# A nanobody on the helices of a DUF86 protein

The surface this nanobody covers is mostly helical, with a greasy patch of methionine, leucine and isoleucine lying beside a row of charged side chains. It belongs to our target, a bacterial DUF86 domain-containing protein.

Target sequence: MRDYKLYLSDILESAKKILDYTKNITYDEFMLDSKTIDAVVRNLEIIGEAANKIPEKITALYPEIPWRSMIGMRNLLVHEYFGVSIKIIWETIKRDIPDLIKKIENINL

Starting nanobody: QVQLVESGGGLVQPGRSLRLSCAASGYDIGLSSMAWYRQAPGKQRELVASIFPLFSTDYADSVKGRFTISRDNGKNTVYLQMNSLKPEDTAVYYCNVEVEDYWGQGTQVTVSS

The two are predicted to dock like this:
């Protein structure tokens, strides 16, 4: 089904944007960079929104991809009055996003 | 009120398995970095395993390949599956929310013949 591949491409593109926006910066620099934080948050929301549109029969084929957590991150960023801790966003960028990119690229269709 | 409650500890023979659970209340752990620590008799508390906001994990060298940290979507619970247990794994195991520095009371694991 071609529609779900567009959503996978959206996830991959947004994940790569997050890495591009945060390359060569430190956590201390990130904390003070509200424009970059906003851009990262927007792309985490896109990732979760796209994941939510992929049919369950497709996501069940790729259980190593954290579909529910990606959707959960988007829901928290949209609905939390105080927002998500900047440290949590940073750890997502540095630890989770590179692994997510590798796993999406392995699907290749 | 935030509470972390560990369970699943006990006395087991070497080579056996245990699964520790850490149930949280008053705090949504689904996006937090979570960790398991342990403190053996006469030693300092040490990091055992971490799980990051989406899915990535990291392990102390002494437990790699034997222990697995995971979280259960919707149960607000983090787990530590401990396989191939050794006497050196004997310790009190603590669950921790790293960013907020919340700790459980610990659960005893004793590995003895």

Numbering runs sequentially along each chain, without an antibody scheme. At the start, the binder's CDR2 loop lies across target Ser69, Met70, Met73, Ile88 and Thr92 and reaches the charged Glu91, Arg95, Asp96 and Asp99. CDR1 meets target Met73, Leu76 and Glu91, while CDR3 sits by Lys87.

All structures and binding effects here are computed, not measured, and may be mistaken. Every change is made in the binder, and each variant is compared with the parent, the best design up to that point.

## CDR2 and its neighbors

What happens with serine 33 to lysine, phenylalanine 52 to proline and phenylalanine 55 to tyrosine?

Result: Predicted binding is much weaker, with no reliable placement on the target. In the parent, Ser33 hydrogen bonds to target Glu91, Phe52 rests on Arg95, and Phe55 lies against a patch including Pro66 and Leu100. Proline may distort the loop, but the three effects cannot be separated.

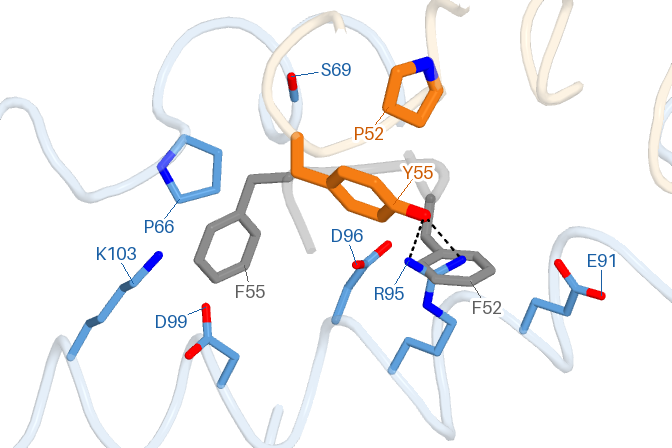
Phenylalanine 55 to tyrosine and phenylalanine 52 to proline near target Pro66, Arg95 and Asp96, with old side chains gray, new ones orange and target residues blue. Here and below, any dashes link polar atoms that lie close in one sampled model; some don't hold up in repeat predictions, and the text doesn't count them.

How about proline 53 to valine with leucine 54 to isoleucine?

Result: The calculation strongly disfavors the pair and finds no convincing pose. The parent's Pro53 touches target Ile88 and Glu91, while Leu54 nestles among Ser69, Met70, Met73, Thr92 and Asp96. Both replacements are still hydrophobic but branch close to the backbone, so shape probably matters here.

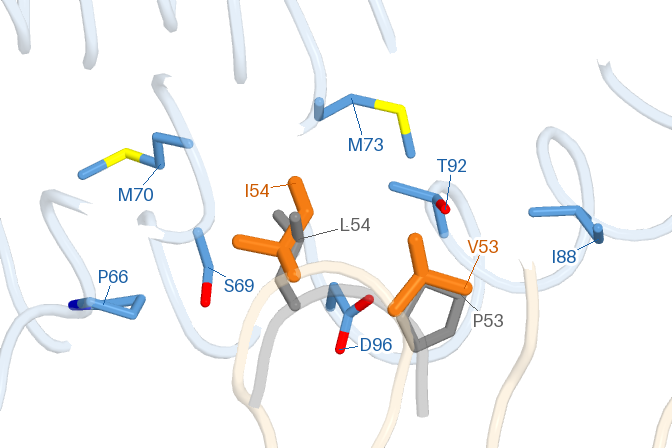
Leucine 54 to isoleucine and proline 53 to valine near target Met70, Met73, Ile88 and Thr92.

What do proline 53 to arginine and phenylalanine 55 to leucine do?

Result: They are predicted to destabilize the complex greatly, leaving its arrangement uncertain. Arginine puts a long, charged chain where a compact ring met target Ile88, which may be a poor fit, though the leucine could also contribute.

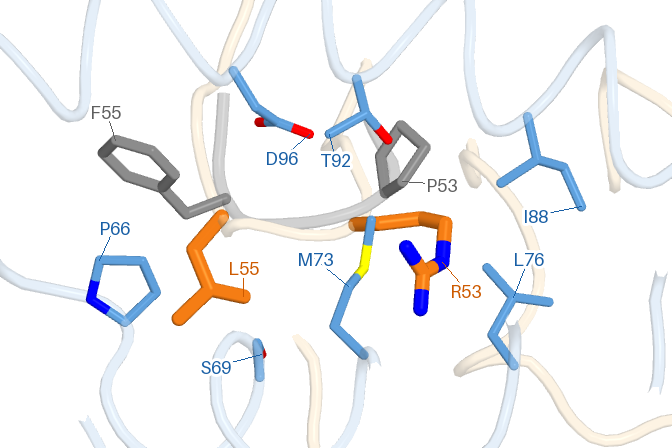
Proline 53 to arginine and phenylalanine 55 to leucine near target Pro66, Ile88 and Asp96.

What follows from methionine 34 to valine and phenylalanine 52 to tyrosine?

Result: Predicted binding is stronger, and both changes enter the parent. Tyr52 lies on target Arg95 as phenylalanine did, a common pairing of aromatic ring and arginine. Position 34 has no lasting target contact either way, while binder Leu31 newly reaches target Ser69. The loops may settle differently, but neither change can claim the gain alone.

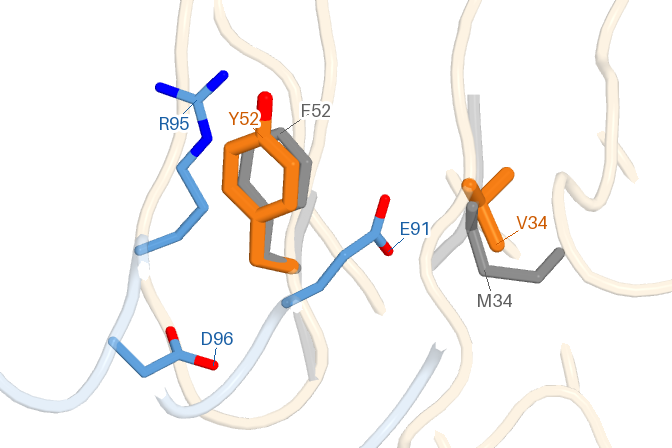
Phenylalanine 52 to tyrosine and methionine 34 to valine, with target Glu91, Arg95 and Asp96.

## Along the charged row

What comes of aspartate 58 to glutamate and glutamate 98 to isoleucine?

Result: This variant is disfavored by the calculation. Binder Glu58 keeps the salt bridge to target Arg95, and Ile98 removes a negative charge near target Glu91 without making a steady contact. That sounds helpful, so the contacts do not explain the loss.

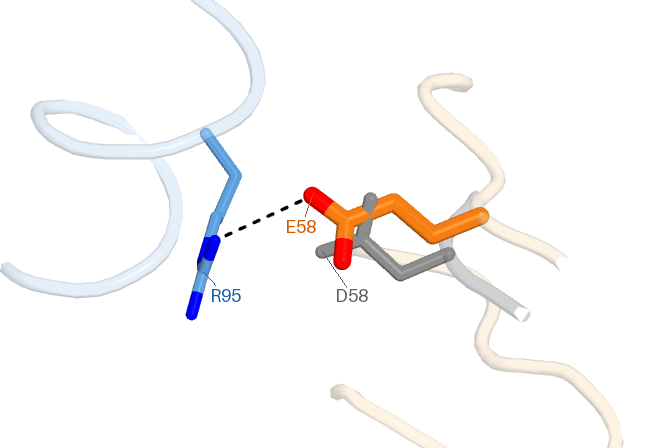
Aspartate 58 to glutamate beside target Arg95.

And phenylalanine 55 to glycine together with aspartate 58 to glutamate?

Result: Predicted binding is essentially unchanged, so the parent stays. Gly55 gives up the ring's packing on target Pro66, Asp96, Asp99, Leu100 and Lys103 but keeps the backbone hydrogen bond to Asp96. Binder Glu58 adds packing to its salt bridge with target Arg95, and binder Leu54 loses its backbone bond to Ser69. The large ring appears dispensable.

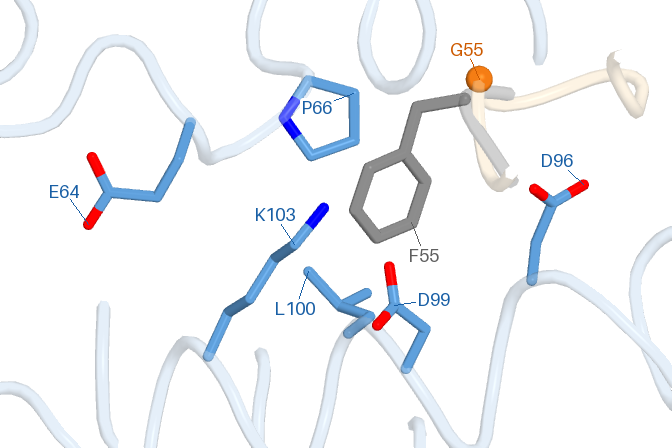
Phenylalanine 55 to glycine near target Pro66, Asp96, Leu100 and Lys103.

What is the effect of serine 32 to tyrosine and serine 56 to alanine?

Result: The complex is predicted to be far less stable. Tyr32 packs against target Ile88, which serine only grazed. Ala56 keeps its backbone bond to target Asp96 but lacks the hydroxyl that bonded to the Asp96 and Asp99 side chains and the Arg95 backbone. Losing that polar anchor is a plausible cause, though the tyrosine may share the blame.

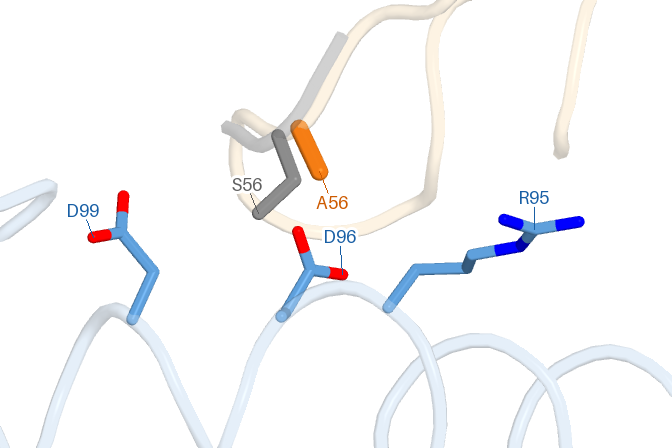
Serine 56 to alanine beside target Arg95, Asp96 and Asp99.

How do tyrosine 52 to arginine and proline 53 to valine fare?

Result: They are heavily disfavored by the calculation, and no dependable pose emerges. Arg52 would replace the ring on target Arg95 with a like charge, while valine again removes the proline that meets Ile88.

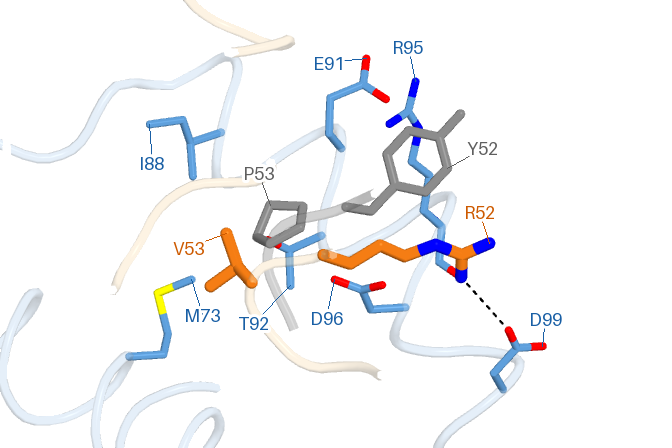
Proline 53 to valine and tyrosine 52 to arginine near target Ile88, Glu91 and Arg95.

What about serine 33 to tyrosine with serine 56 to glycine?

Result: Predicted binding falls sharply, and the nanobody's position becomes unclear. Binder Ser33 had bonded to target Glu91, and Ser56 to both aspartates. Tyrosine may be too large for the first job, and glycine has no side chain for the second.

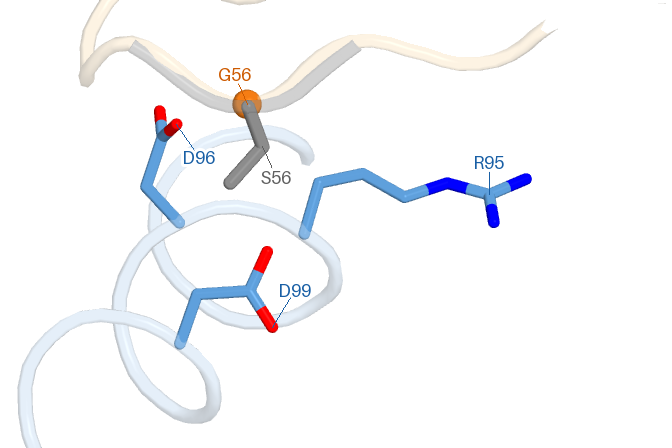
Serine 56 to glycine, laid onto the parent's pose, near target Arg95, Asp96 and Asp99.

## Around the target's Ile88 and Glu91

What happens with serine 32 to tyrosine and proline 53 to glutamate?

Result: A large destabilization is predicted, with no trustworthy pose. Glu53 would bring a negative charge against the target's hydrophobic Ile88 and acidic Glu91, an unpromising match for either. Tyr32 has appeared only in poorly rated pairs, so its own role is unresolved.

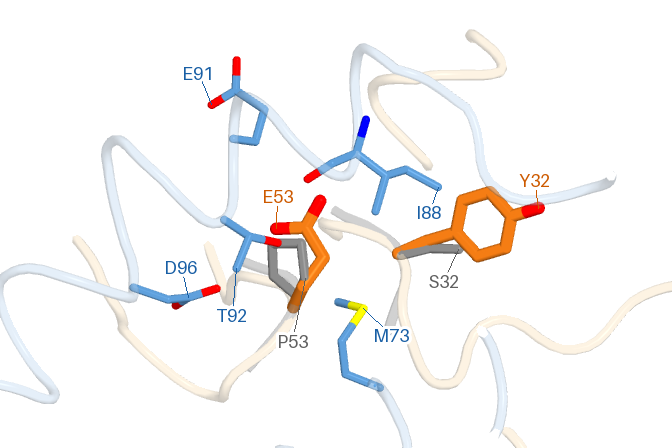
Proline 53 to glutamate and serine 32 to tyrosine near target Ile88, Glu91 and Thr92.

What do phenylalanine 55 to glycine, glutamate 98 to isoleucine and valine 99 to glutamate do together?

Result: The trio is predicted to stabilize the complex and is carried forward. Binder Val99 touched only target Lys87, whereas the longer Glu99 lies along Lys87, Ile88 and Glu91. Its charge may suit the lysine, although no salt bridge is seen. Ile98 removes an acid near target Glu91, and Gly55 sheds its ring but retains the backbone bond to Asp96. Binder Leu31 and Leu54 lose, respectively, their packing and backbone bond with target Ser69.

Gly55 and Ile98 each appeared earlier without a gain, which makes Glu99 a tempting explanation. Both were then paired with Glu58, however, so the credit remains shared.

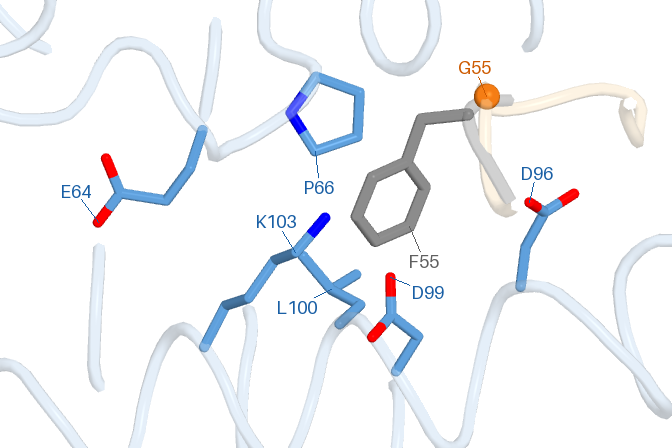
Phenylalanine 55 to glycine beside target Pro66, Asp96, Asp99 and Leu100.

## The methionine patch and the surrounding loops

How does the design respond to tyrosine 52 to arginine and leucine 54 to proline?

Result: Predicted binding is far weaker, and the model cannot place the binder with confidence. Arg52 again faces target Arg95. Pro54 cannot reach as far toward the target's methionines, and it lacks the backbone NH that could bond to Asp96.

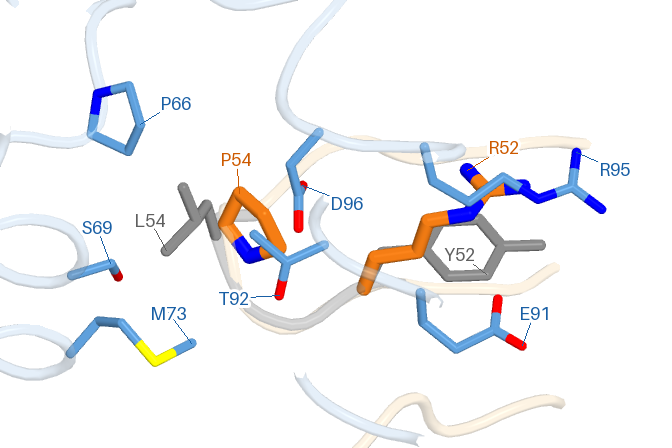
Leucine 54 to proline and tyrosine 52 to arginine, laid onto the parent's pose, near target Met73, Arg95 and Asp96.

What comes of leucine 31 to phenylalanine and aspartate 58 to serine?

Result: The calculation favors this variant, which becomes the parent. Phe31 keeps leucine's contacts with target Met73 and Leu76 and extends to Ser69 and Gly72, where the absence of a side chain leaves room for a flat ring. Ser58 abandons the salt bridge to target Arg95, and binder Ser56 loses its bond to that residue's backbone. Broader packing may outweigh those losses, though neither change is tested alone.

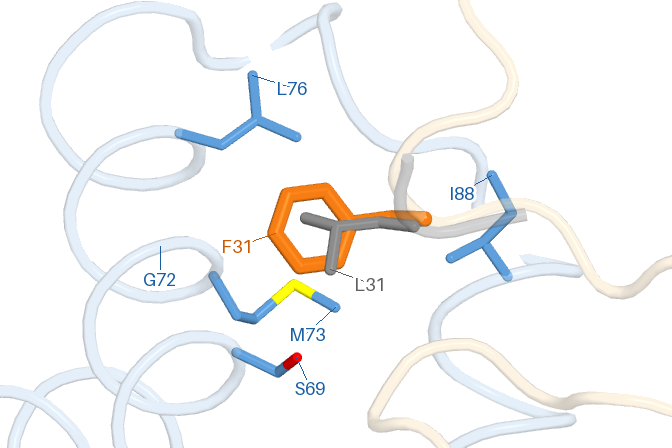
Leucine 31 to phenylalanine against target Ser69, Gly72, Met73 and Leu76.

What about isoleucine 29 to leucine and aspartate 101 to asparagine?

Result: Predicted binding stays about level, and neither change is kept. These conservative swaps sit in CDR1 and CDR3 at positions with no persistent target contact before or after.

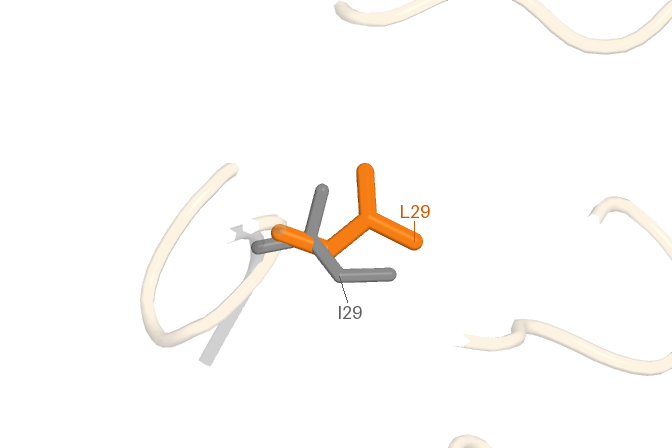
Isoleucine 29 to leucine, with no target residue near enough to draw.

What follows from glycine 55 to glutamate and glutamate 99 to leucine?

Result: Together they are predicted to destabilize the complex. Binder Glu55 trades the backbone bond to target Asp96 for a hydrogen bond to Ser69. Binder Leu99 still touches target Lys87 and Glu91 but loses Ile88. Binder Ser33 regains a bond to target Glu91, apparently without making up for those losses.

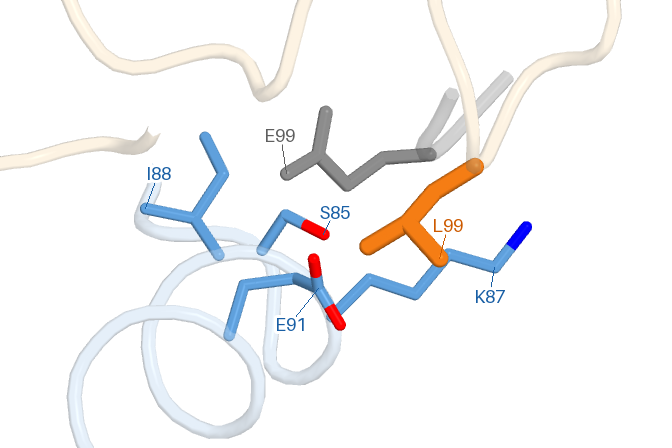
Glutamate 99 to leucine near target Ser85, Lys87, Ile88 and Glu91.

How do phenylalanine 31 to serine, serine 32 to tryptophan and glycine 55 to tryptophan fare?

Result: The calculation strongly disfavors them and yields no credible pose. Serine cannot cover target Met73 and Leu76 as the ring did, and the tryptophans add bulk where small residues sat by target Ile88 and Asp96. Lost packing and crowding are both possible.

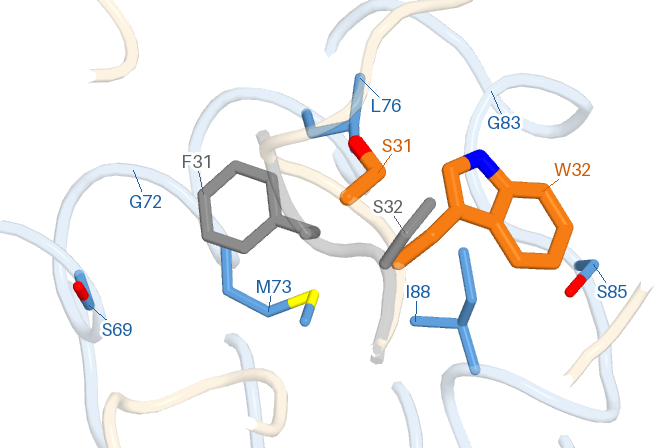
Phenylalanine 31 to serine and serine 32 to tryptophan, laid onto the parent's pose, near target Met73, Leu76 and Ile88.

## Back to the CDR2 core

What is the effect of tyrosine 52 to phenylalanine with proline 53 to glycine?

Result: Predicted binding is much weaker. Phe52 still rests on target Arg95. Gly53 gains a backbone bond to target Asp96 but loses proline's packing on Ile88, Glu91 and Thr92. Since the starting design accommodated Phe52, the likelier cause is the loss of proline's contacts and rigidity.

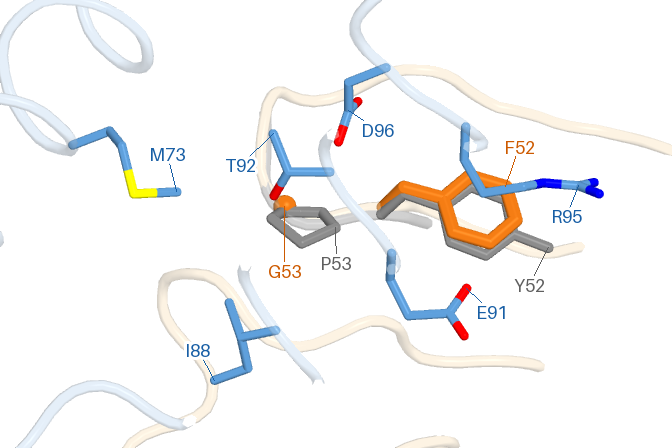
Proline 53 to glycine and tyrosine 52 to phenylalanine near target Ile88, Thr92 and Arg95.

And leucine 54 to lysine with serine 56 to asparagine?

Result: The pair is predicted to destabilize the complex severely, leaving the pose in doubt. Lysine would push a charge toward target Met70 and Met73. Asparagine can form hydrogen bonds, but may be too long for serine's place beside target Asp96 and Asp99.

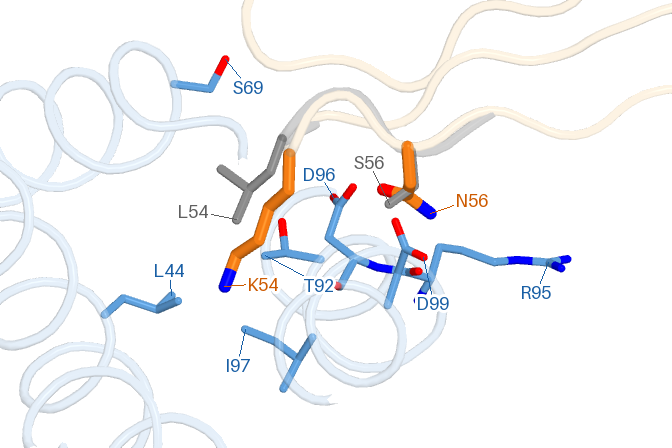
Leucine 54 to lysine and serine 56 to asparagine, laid onto the parent's pose, near target Thr92, Asp96 and Asp99.

What happens with phenylalanine 31 to valine, serine 33 to aspartate and proline 53 to glycine?

Result: Predicted binding drops steeply, with no reliable placement. Valine offers less surface to target Met73 and Leu76, aspartate brings a like charge near Glu91, and glycine removes the ring beside Ile88. Any of these could contribute.

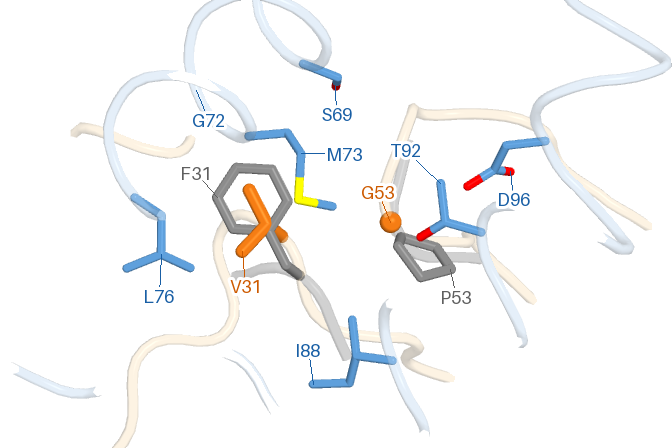
Phenylalanine 31 to valine and proline 53 to glycine near target Met73, Leu76, Ile88 and Thr92.

## What this surface wants

The best design carries Phe31, Val34, Tyr52, Gly55, Ser58, Ile98 and Glu99 in place of the starting residues. Its predicted binding is far stronger than the start's, and its interface is modelled with confidence.

Final nanobody: QVQLVESGGGLVQPGRSLRLSCAASGYDIGFSSVAWYRQAPGKQRELVASIYPLGSTSYADSVKGRFTISRDNGKNTVYLQMNSLKPEDTAVYYCNVIEEDYWGQGTQVTVSS

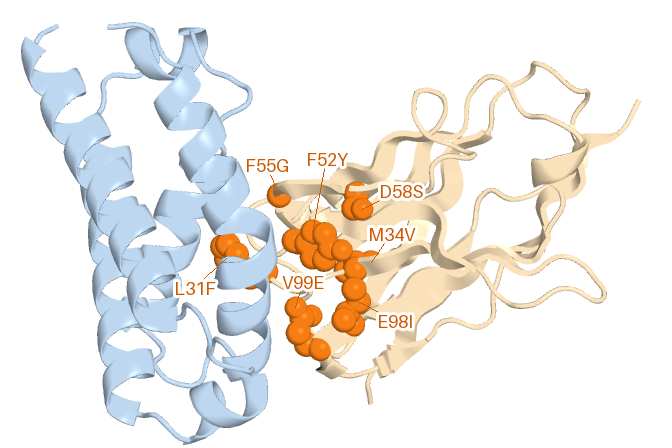
The whole final complex, with the target pale blue, the binder pale orange and side chains that differ from the start as orange spheres.

The predictions favor a closely fitted CDR2: an aromatic ring at 52 on target Arg95, proline at 53 against Ile88 and Thr92, leucine at 54 by Met70 and Met73, and serine at 56 bonding to Asp96 and Asp99. Binder positions 54 to 56 also hold target Asp96 through their backbone, and glycine is enough at 55. On the flanks, the favored designs put phenylalanine at 31 over target Gly72, Met73 and Leu76, and glutamate at 99 along Lys87, Ile88 and Glu91. The salt bridge from binder position 58 appears optional.

The calculations argue against replacing the binder's Pro53, Leu54 or Ser56, placing arginine or proline at 52, shrinking 31, or putting bulk at 32 and bulk or charge at 33. Because every change came with others, these preferences are inferred from combinations.